# Substitutions in a minibinder against a SnoaL-like domain-containing protein

The target was a SnoaL-like domain-containing protein from Alphaproteobacteria.

Target sequence: MADIRDITAAYVAAFDARDLDKVSRFFAEDFELTDPKVSALSPKRDVIAYIKELFDANDNLSFVAHRILADSNASVIHFTLTLGETVLDGVDLITWDGEQMTSMHAYLVPRS

Starting binder sequence: EEEEEEEDLEDFTPEDLLIILRIIAKANGGDGKPFKQILKIIKEYIKKNPDIKEFFKELKDEEGDEDMRELYEILIEILSQ

Modelled complex:
Amino acid sequence: MADIRDITAAYVAAFDARDLDKVSRFFAEDFELTDPKVSALSPKRDVIAYIKELFDANDNLSFVAHRILADSNASVIHFTLTLGETVLDGVDLITWDGEQMTSMHAYLVPRS
Amino acid sequence: EEEEEEEDLEDFTPEDLLIILRIIAKANGGDGKPFKQILKIIKEYIKKNPDIKEFFKELKDEEGDEDMRELYEILIEILSQ
Repeated sequence: MADIRDITAAYVAAFDARDLDKVSRFFAEDFELTDPKVSALSPKRDVIAYIKELFDANDNLSFVAHRILADSNASVIHFTLTLGETVLDGVDLITWDGEQMTSMHAYLVPRS
Repeated sequence: EEEEEEEDLEDFTPEDLLIILRIIAKANGGDGKPFKQILKIIKEYIKKNPDIKEFFKELKDEEGDEDMRELYEILIEILSQ
């Protein structure tokens, strides 16, 4: 049984690889995503469509975790997200139910 | 080209915590809920680093946002245990 830190790292790798199938396996059915463009986007099918649009819109995408923190049923990712020429510093605050993600709040700011 | 391995939690520095908190503060519209979750994850680190307590006191003094001030007060309180 993998711990939440390891599962979070696997999610990061799947997202960086643009592997929608693997990314989707992390989401609970009622998963909710909040980021600067969406608020409590749910259910997981709608989040997957949103992520697909992000992948399709950006020829150059990378998602690099600098730190992953984990405790109990929560994790935090400090990361850099590159979308074409745009570079963002960010934090994902994630809650888990077992190995399934139940919510994510993505906090993103432009790198100065 | 070299790969850099993930570092474990023991290498987590006060500067890493500040970066995380500042990103949330810049991006967040005053919601204190995410700070409580991050505090649960890092509370052992915070308790071991008393310099962080003084830093949060300084941040609180500079902060005009009421939700952020409340968060800093919670952090200071946890570090006082």

Every structure here, and every gain, loss or tie in binding, was computed rather than measured.

## Asp8→Glu

Predicted affinity after Asp8→Glu stood level with that of the parent sequence. In the binder's first helix, Asp8 only grazed target Arg5, and the longer glutamate found no lasting partner. Binder Phe12 also lost its contact with target Arg67, at no apparent cost.

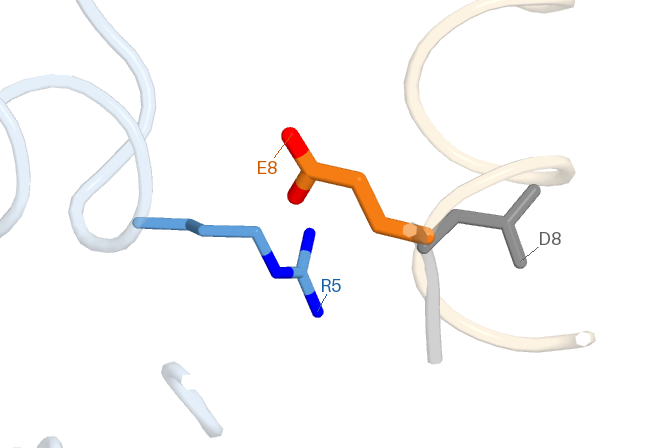
Asp8→Glu, with the old side chain in gray, the new one in orange and target Arg5 in blue. Dashes in these pictures mark polar contacts in a single prediction; the description keeps to bonds found in a majority of the models.

## Asp8→Ser + Ala27→Ile

Given Asp8→Ser + Ala27→Ile, the mutant was expected to fall far short of the parent sequence in binding. It could not be placed reliably on the target. The binder's loop residue Ala27 had rested against target Tyr107, where a branched isoleucine may have been too bulky, although neither substitution was tried alone.

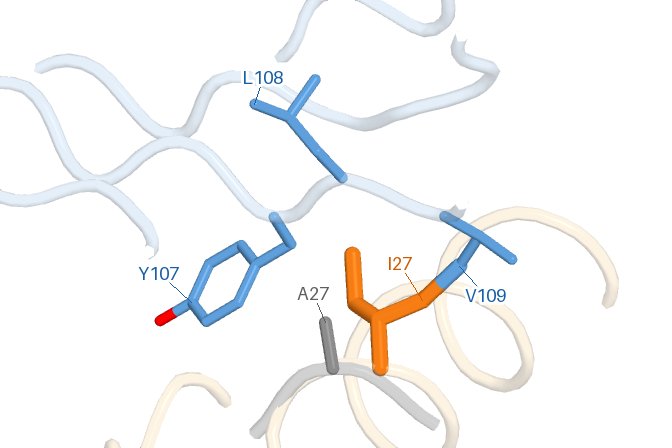
Ala27→Ile beside target Tyr107, Leu108 and Val109.

## Pro34→Ser

Here Pro34→Ser kept predicted binding steady. Pro34, in the binder's third helix, had touched target Leu93 and Tyr107. Serine kept only the tyrosine but hydrogen-bonded to it, perhaps also offsetting the lost contact between binder Ile38 and target Val76.

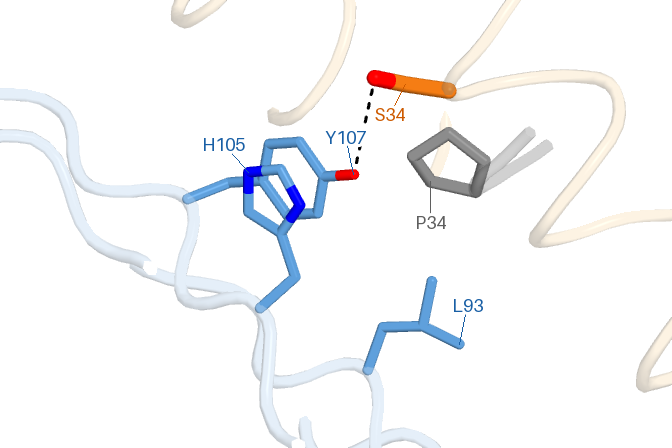
Pro34→Ser with target Leu93, His105 and Tyr107.

## Lys26→Phe + Pro34→Trp

Lys26→Phe + Pro34→Trp counted as a loser for predicted binding. Lys26, in the binder's second helix, had leaned on target Val109, and binder Pro34 on target Leu93 and Tyr107. Two aromatic rings may have crowded these sites, but the mutant gave no trustworthy complex to inspect.

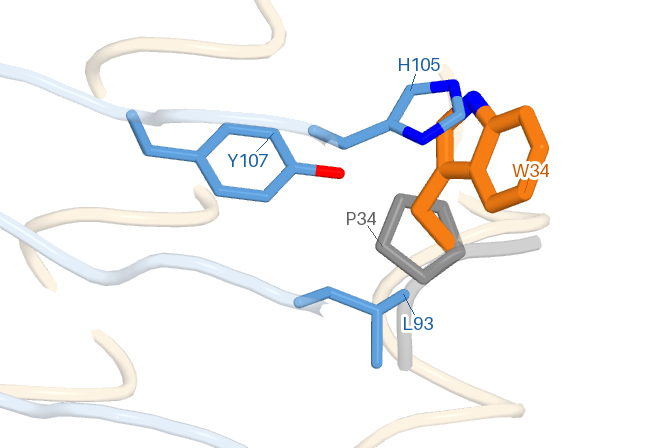
Pro34→Trp with target Leu93, His105 and Tyr107.

## Ala27→His + Pro34→Val

The Ala27→His + Pro34→Val mutant looked, as modelled, like a worse binder than the parent sequence. Both original residues had bordered target Tyr107, so the fit around that ring may have suffered. The mutant's placement was uncertain, and neither substitution could be singled out.

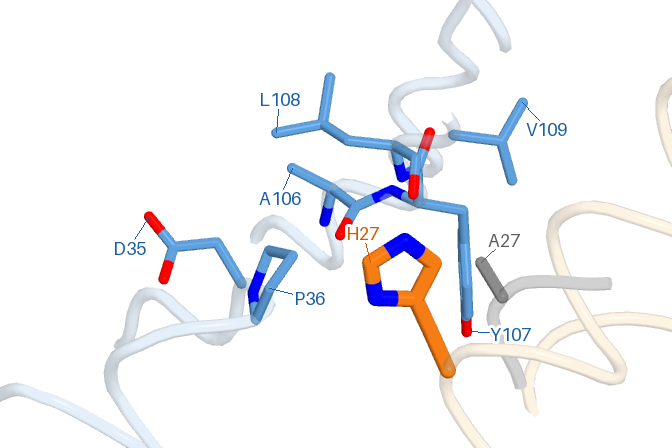
Ala27→His, overlaid on the earlier design's pose, near target Pro36, Tyr107 and Val109.

## Ile41→Lys

Computed affinity after Ile41→Lys stood below that of the parent sequence. Ile41, in the binder's third helix, had nestled among target strand residues Leu69, Ala70, Asp71, Ala74, Ser75 and Val76. No dependable binding arrangement emerged with lysine, probably because burying a charge in this largely nonpolar patch was costly, even near an aspartate.

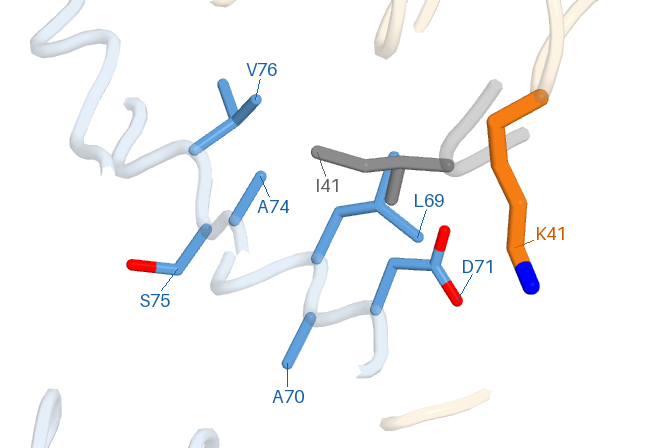
Ile41→Lys with target Leu69 to Asp71 and Ala74 to Val76.

## Leu9→Glu + Asp11→Gly

Given Leu9→Glu + Asp11→Gly, the mutant was expected to equal the parent sequence in binding. Binder Glu9 brushed target Arg5, where leucine had made no lasting contact. Binder Gly11 formed a backbone hydrogen bond to target Arg67, which aspartate had only skimmed. Such polar contacts compete with water, which may explain the tie.

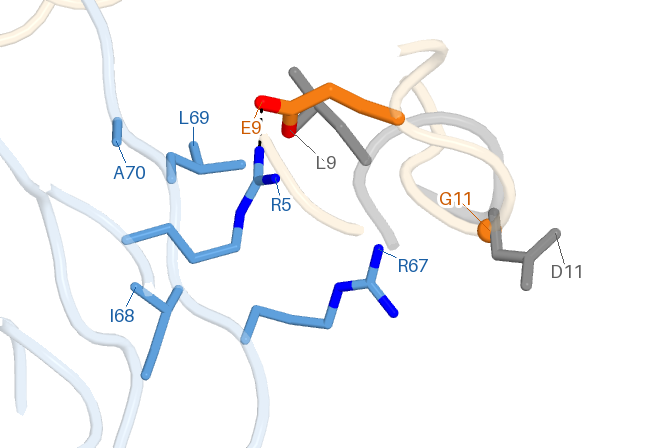
Leu9→Glu + Asp11→Gly near target Arg5 and Arg67 to Ala70.

## Lys26→Phe + Ile41→His

Here Lys26→Phe + Ile41→His lowered predicted binding. The original residues had met target Val109 and the patch around target Val76, respectively, whereas the mutant had no convincing docked position. Polar histidine may have suited that patch poorly, but the phenylalanine had also appeared in an earlier loss and could have contributed.

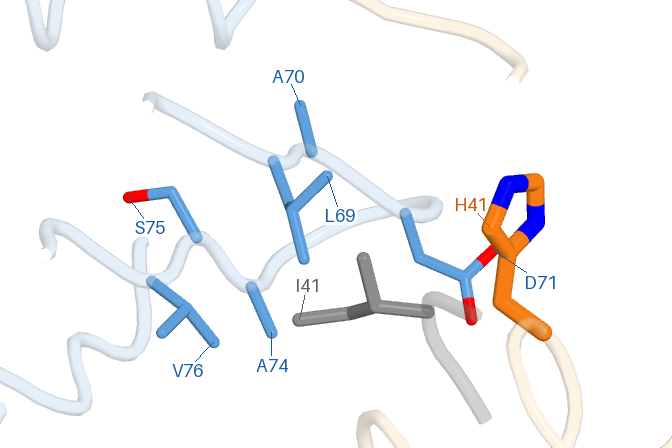
Ile41→His with target Leu69 to Asp71 and Ala74 to Val76.

## Ile38→Thr

Ile38→Thr rated as neutral for predicted binding. In the binder's third helix, isoleucine had lain against target Val76, while threonine just reached target Leu93. Binder Ile41 also lost touch with target Leu69. The contacts did not explain why these losses were tolerated.

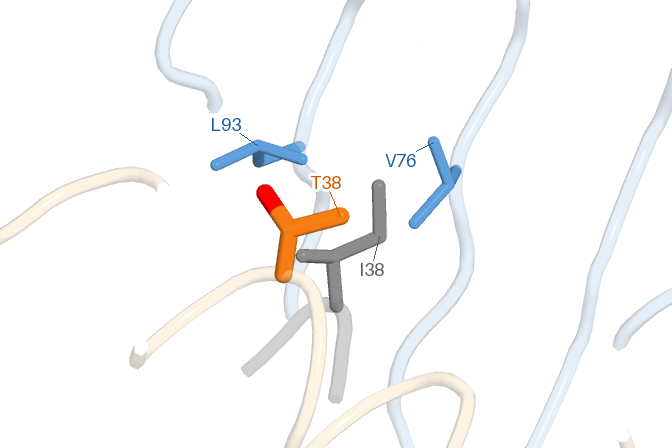
Ile38→Thr beside target Val76 and Leu93.

## Pro34→Met + Ile42→Leu

The Pro34→Met + Ile42→Leu mutant looked neither better nor worse than the parent sequence in predicted binding. Methionine kept target Tyr107 and exchanged target Leu93 for His105, while leucine firmed up a marginal contact with target Leu69. Binder position 34 apparently had room for a longer, flexible side chain.

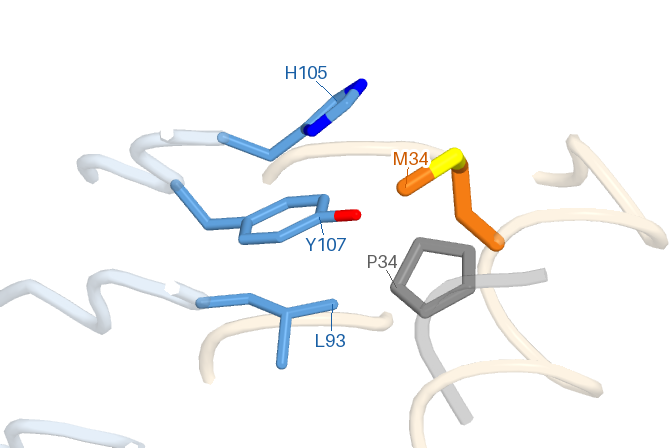
Pro34→Met with target Leu93, His105 and Tyr107.

## Glu7→Tyr

Modelled affinity after Glu7→Tyr stayed level with that of the parent sequence, which was still the starting design. Neither residue at this first-helix position engaged the target consistently, so the aromatic ring presumably had little to offer.

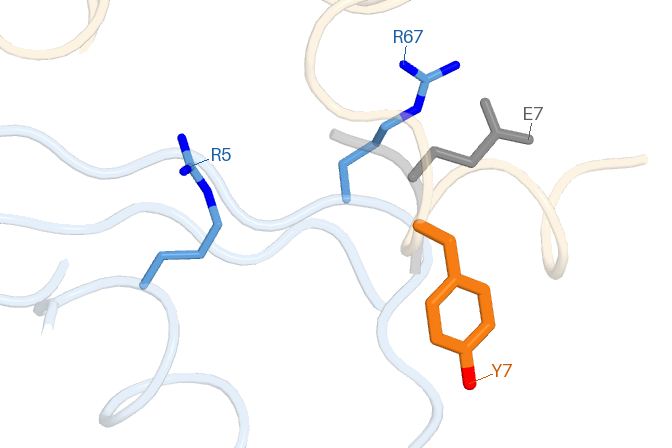
Glu7→Tyr with target Arg5 and Arg67.

## Lys33→Asp

Given Lys33→Asp, the mutant was expected to surpass the parent sequence in binding, and it was carried forward. Neither residue at this third-helix position held onto the target. Elsewhere, binder Pro34, Ile38 and Tyr45 gained contacts with target His105, Tyr107 and Leu69, respectively. Binder Ile24 left target Val91, and binder Asn28 and Pro34 left target Tyr107.

The benefit therefore seemed indirect. A negative charge near a helix's amino end can stabilize it, and this may have adjusted how the helix sat.

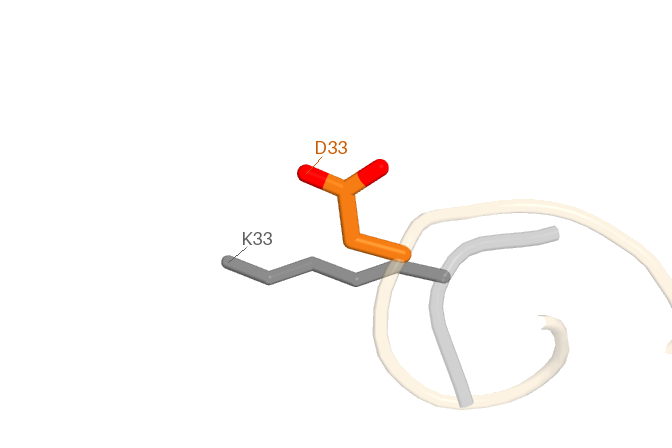
Lys33→Asp, with no target residue near enough to draw.

## Asn28→Pro + Asp31→Pro

Here Asn28→Pro + Asp31→Pro raised predicted binding greatly, and both joined Asp33 in the parent sequence. These binder loop positions had lacked stable partners. Now Pro28 lay against target Pro36, and the backbone of Pro31 hydrogen-bonded to target Tyr107. Proline restricts backbone motion, so the pair plausibly held the loop in a shape suited to the target.

Farther away, binder Tyr45 gained a hydrogen bond to target Arg5. The improvement came despite binder Ile19 loosening from target His78 and binder Glu44 approaching the likewise negative target Asp71.

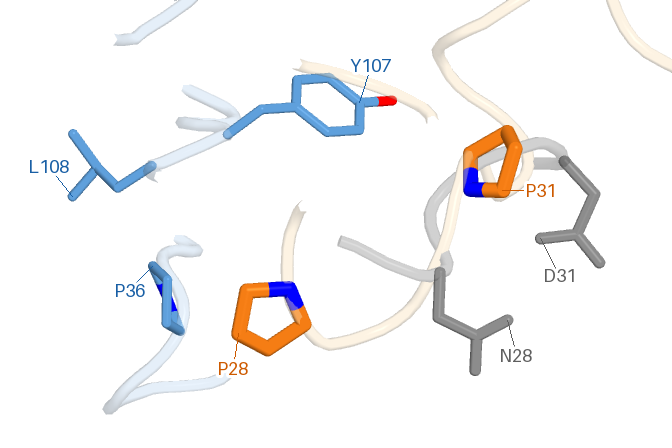
Asn28→Pro + Asp31→Pro near target Pro36, Tyr107 and Leu108, with the old binder overlaid on the new pose.

## Ile19→Thr

Ile19→Thr counted as neutral for computed binding. Both side chains, on the binder's second helix, only grazed target His78. The hydrogen bond from binder Tyr45 to target Arg5 disappeared, suggesting that it was dispensable.

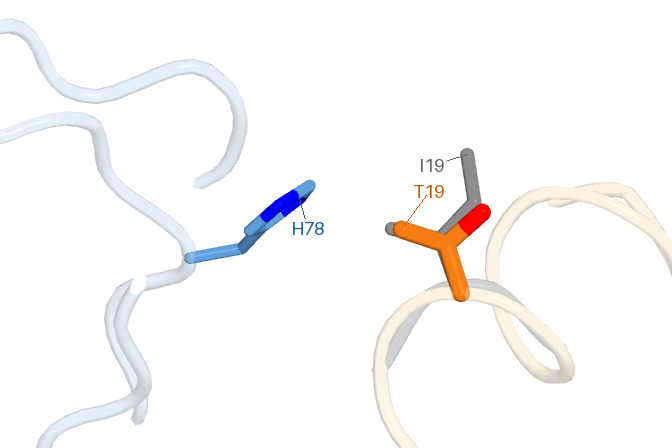
Ile19→Thr beside target His78.

## Leu9→Asp

The Leu9→Asp mutant looked, in the prediction, like neither a stronger nor a weaker binder than the parent sequence. Neither side chain made a persistent target contact, consistent with a peripheral role for the binder's first helix.

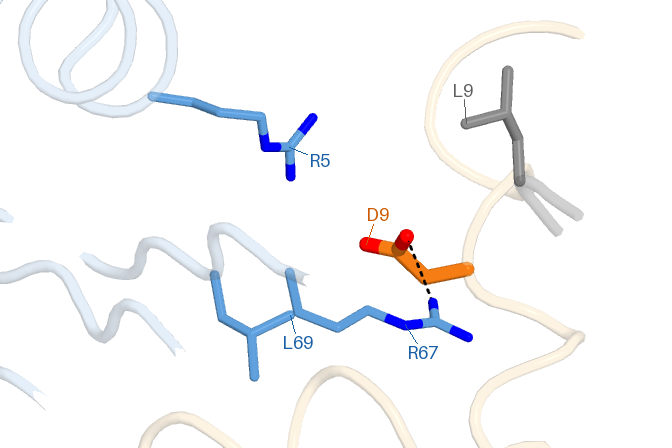
Leu9→Asp and target Arg5, Arg67 and Leu69, with the old binder overlaid on the new pose.

## Pro28→Val

Predicted affinity after Pro28→Val stood far below that of the parent sequence. Valine met target Tyr107 instead of target Pro36, and that tyrosine lost both its hydrogen bond with binder Pro31 and its packing with binder Ile38. A nonpolar side chain of similar size was not enough, which suggested that proline's backbone constraint mattered.

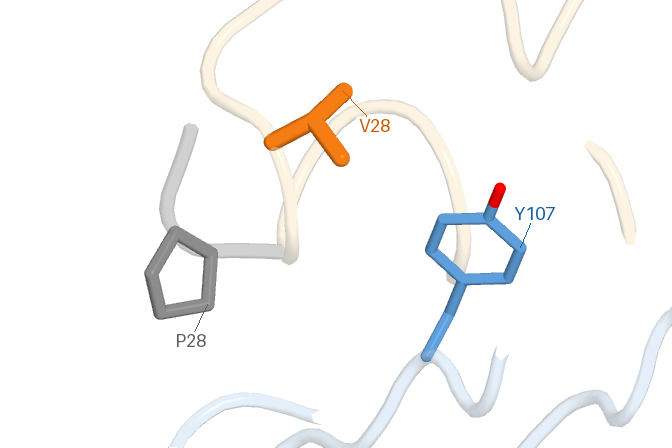
Pro28→Val beside target Tyr107, with the old binder overlaid on the new pose.

## Ile38→Ala

Given Ile38→Ala, the mutant was expected to fall far short of the parent sequence in binding. Isoleucine now bridged target Val76, Leu93 and Tyr107, whereas alanine scarcely reached the leucine. Binder Lys26 and Gln37 also lost their packing. Threonine may have been tolerated earlier because it retained more bulk, or because the position did less in the starting design.

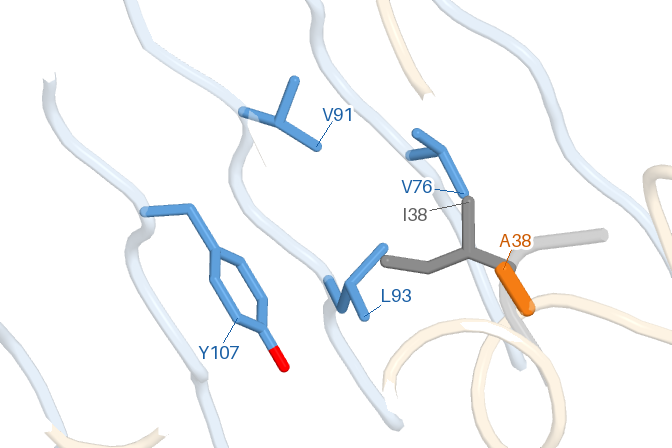
Ile38→Ala with target Val76, Val91, Leu93 and Tyr107.

## Pro31→Phe

Here Pro31→Phe sharply lowered predicted binding. The backbone hydrogen bond to target Tyr107 vanished, and phenylalanine found no regular contact to replace it. Proline's likely contribution was to orient the binder's loop for that bond.

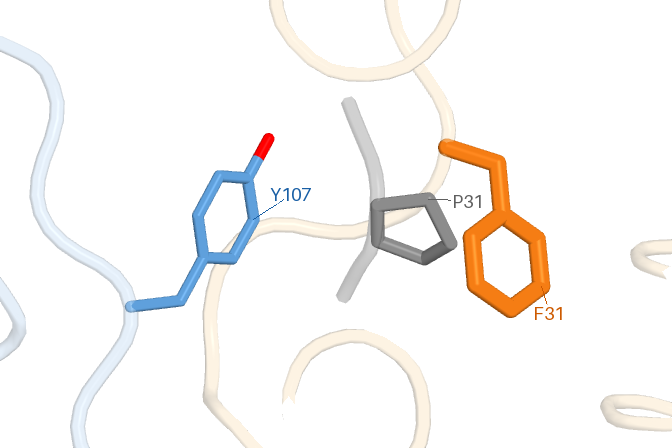
Pro31→Phe with target Tyr107.

## Ile24→Ala + Tyr45→Met

Ile24→Ala + Tyr45→Met was a heavy loser for predicted binding. Alanine, in the binder's second helix, still touched target Tyr107, although binder Pro31 lost its bond to that residue. Methionine, in the third helix, kept target Leu69 but lacked tyrosine's hydrogen bonds to target Arg5 and the backbone of target Ala70. Reduced bulk, the missing hydroxyl or both could have been responsible.

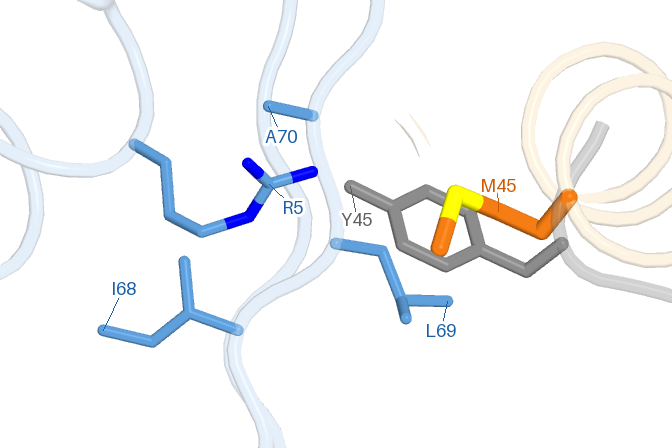
Tyr45→Met with target Arg5, Ile68, Leu69 and Ala70.

## Lys33→Asp + Asn28→Pro + Asp31→Pro

The best design carried these three substitutions and was predicted to bind far better than the starting one, with a confidently modelled interface.

Final binder sequence: EEEEEEEDLEDFTPEDLLIILRIIAKAPGGPGDPFKQILKIIKEYIKKNPDIKEFFKELKDEEGDEDMRELYEILIEILSQ

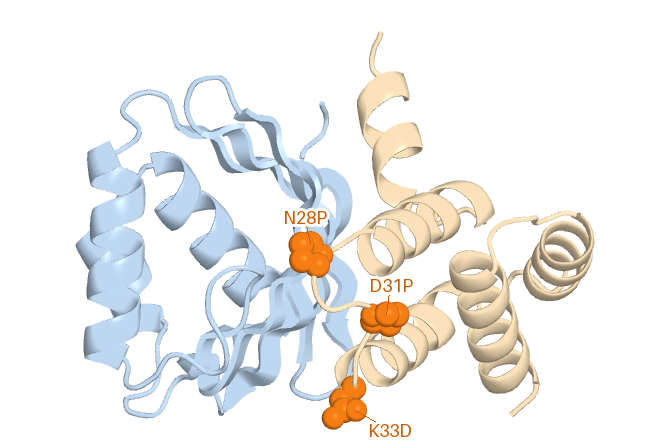
The final complex, with the target pale blue, the binder pale orange and the side chains changed from the start as orange spheres.

The predictions favored a nonpolar binder face across the target's strands: Ile20 and Ile23 near target Val91, Ile38 spanning target Val76, Leu93 and Tyr107, and Ile41 beside target Leu69. They also favored binder prolines at 28 and 31, meeting target Pro36 and Tyr107, and aspartate over lysine at 33. Binder Phe12 and the salt-bridging Asp16 engaged target Arg67, though these, like Ile20 and Ile23, were never varied.

On the binder, the predictions argued against replacing either loop proline, shrinking Ile38 to alanine or putting lysine at 41. Less firmly, because the evidence came from paired substitutions, they favored a small residue at 27 and keeping Ile24, Lys26 and Tyr45.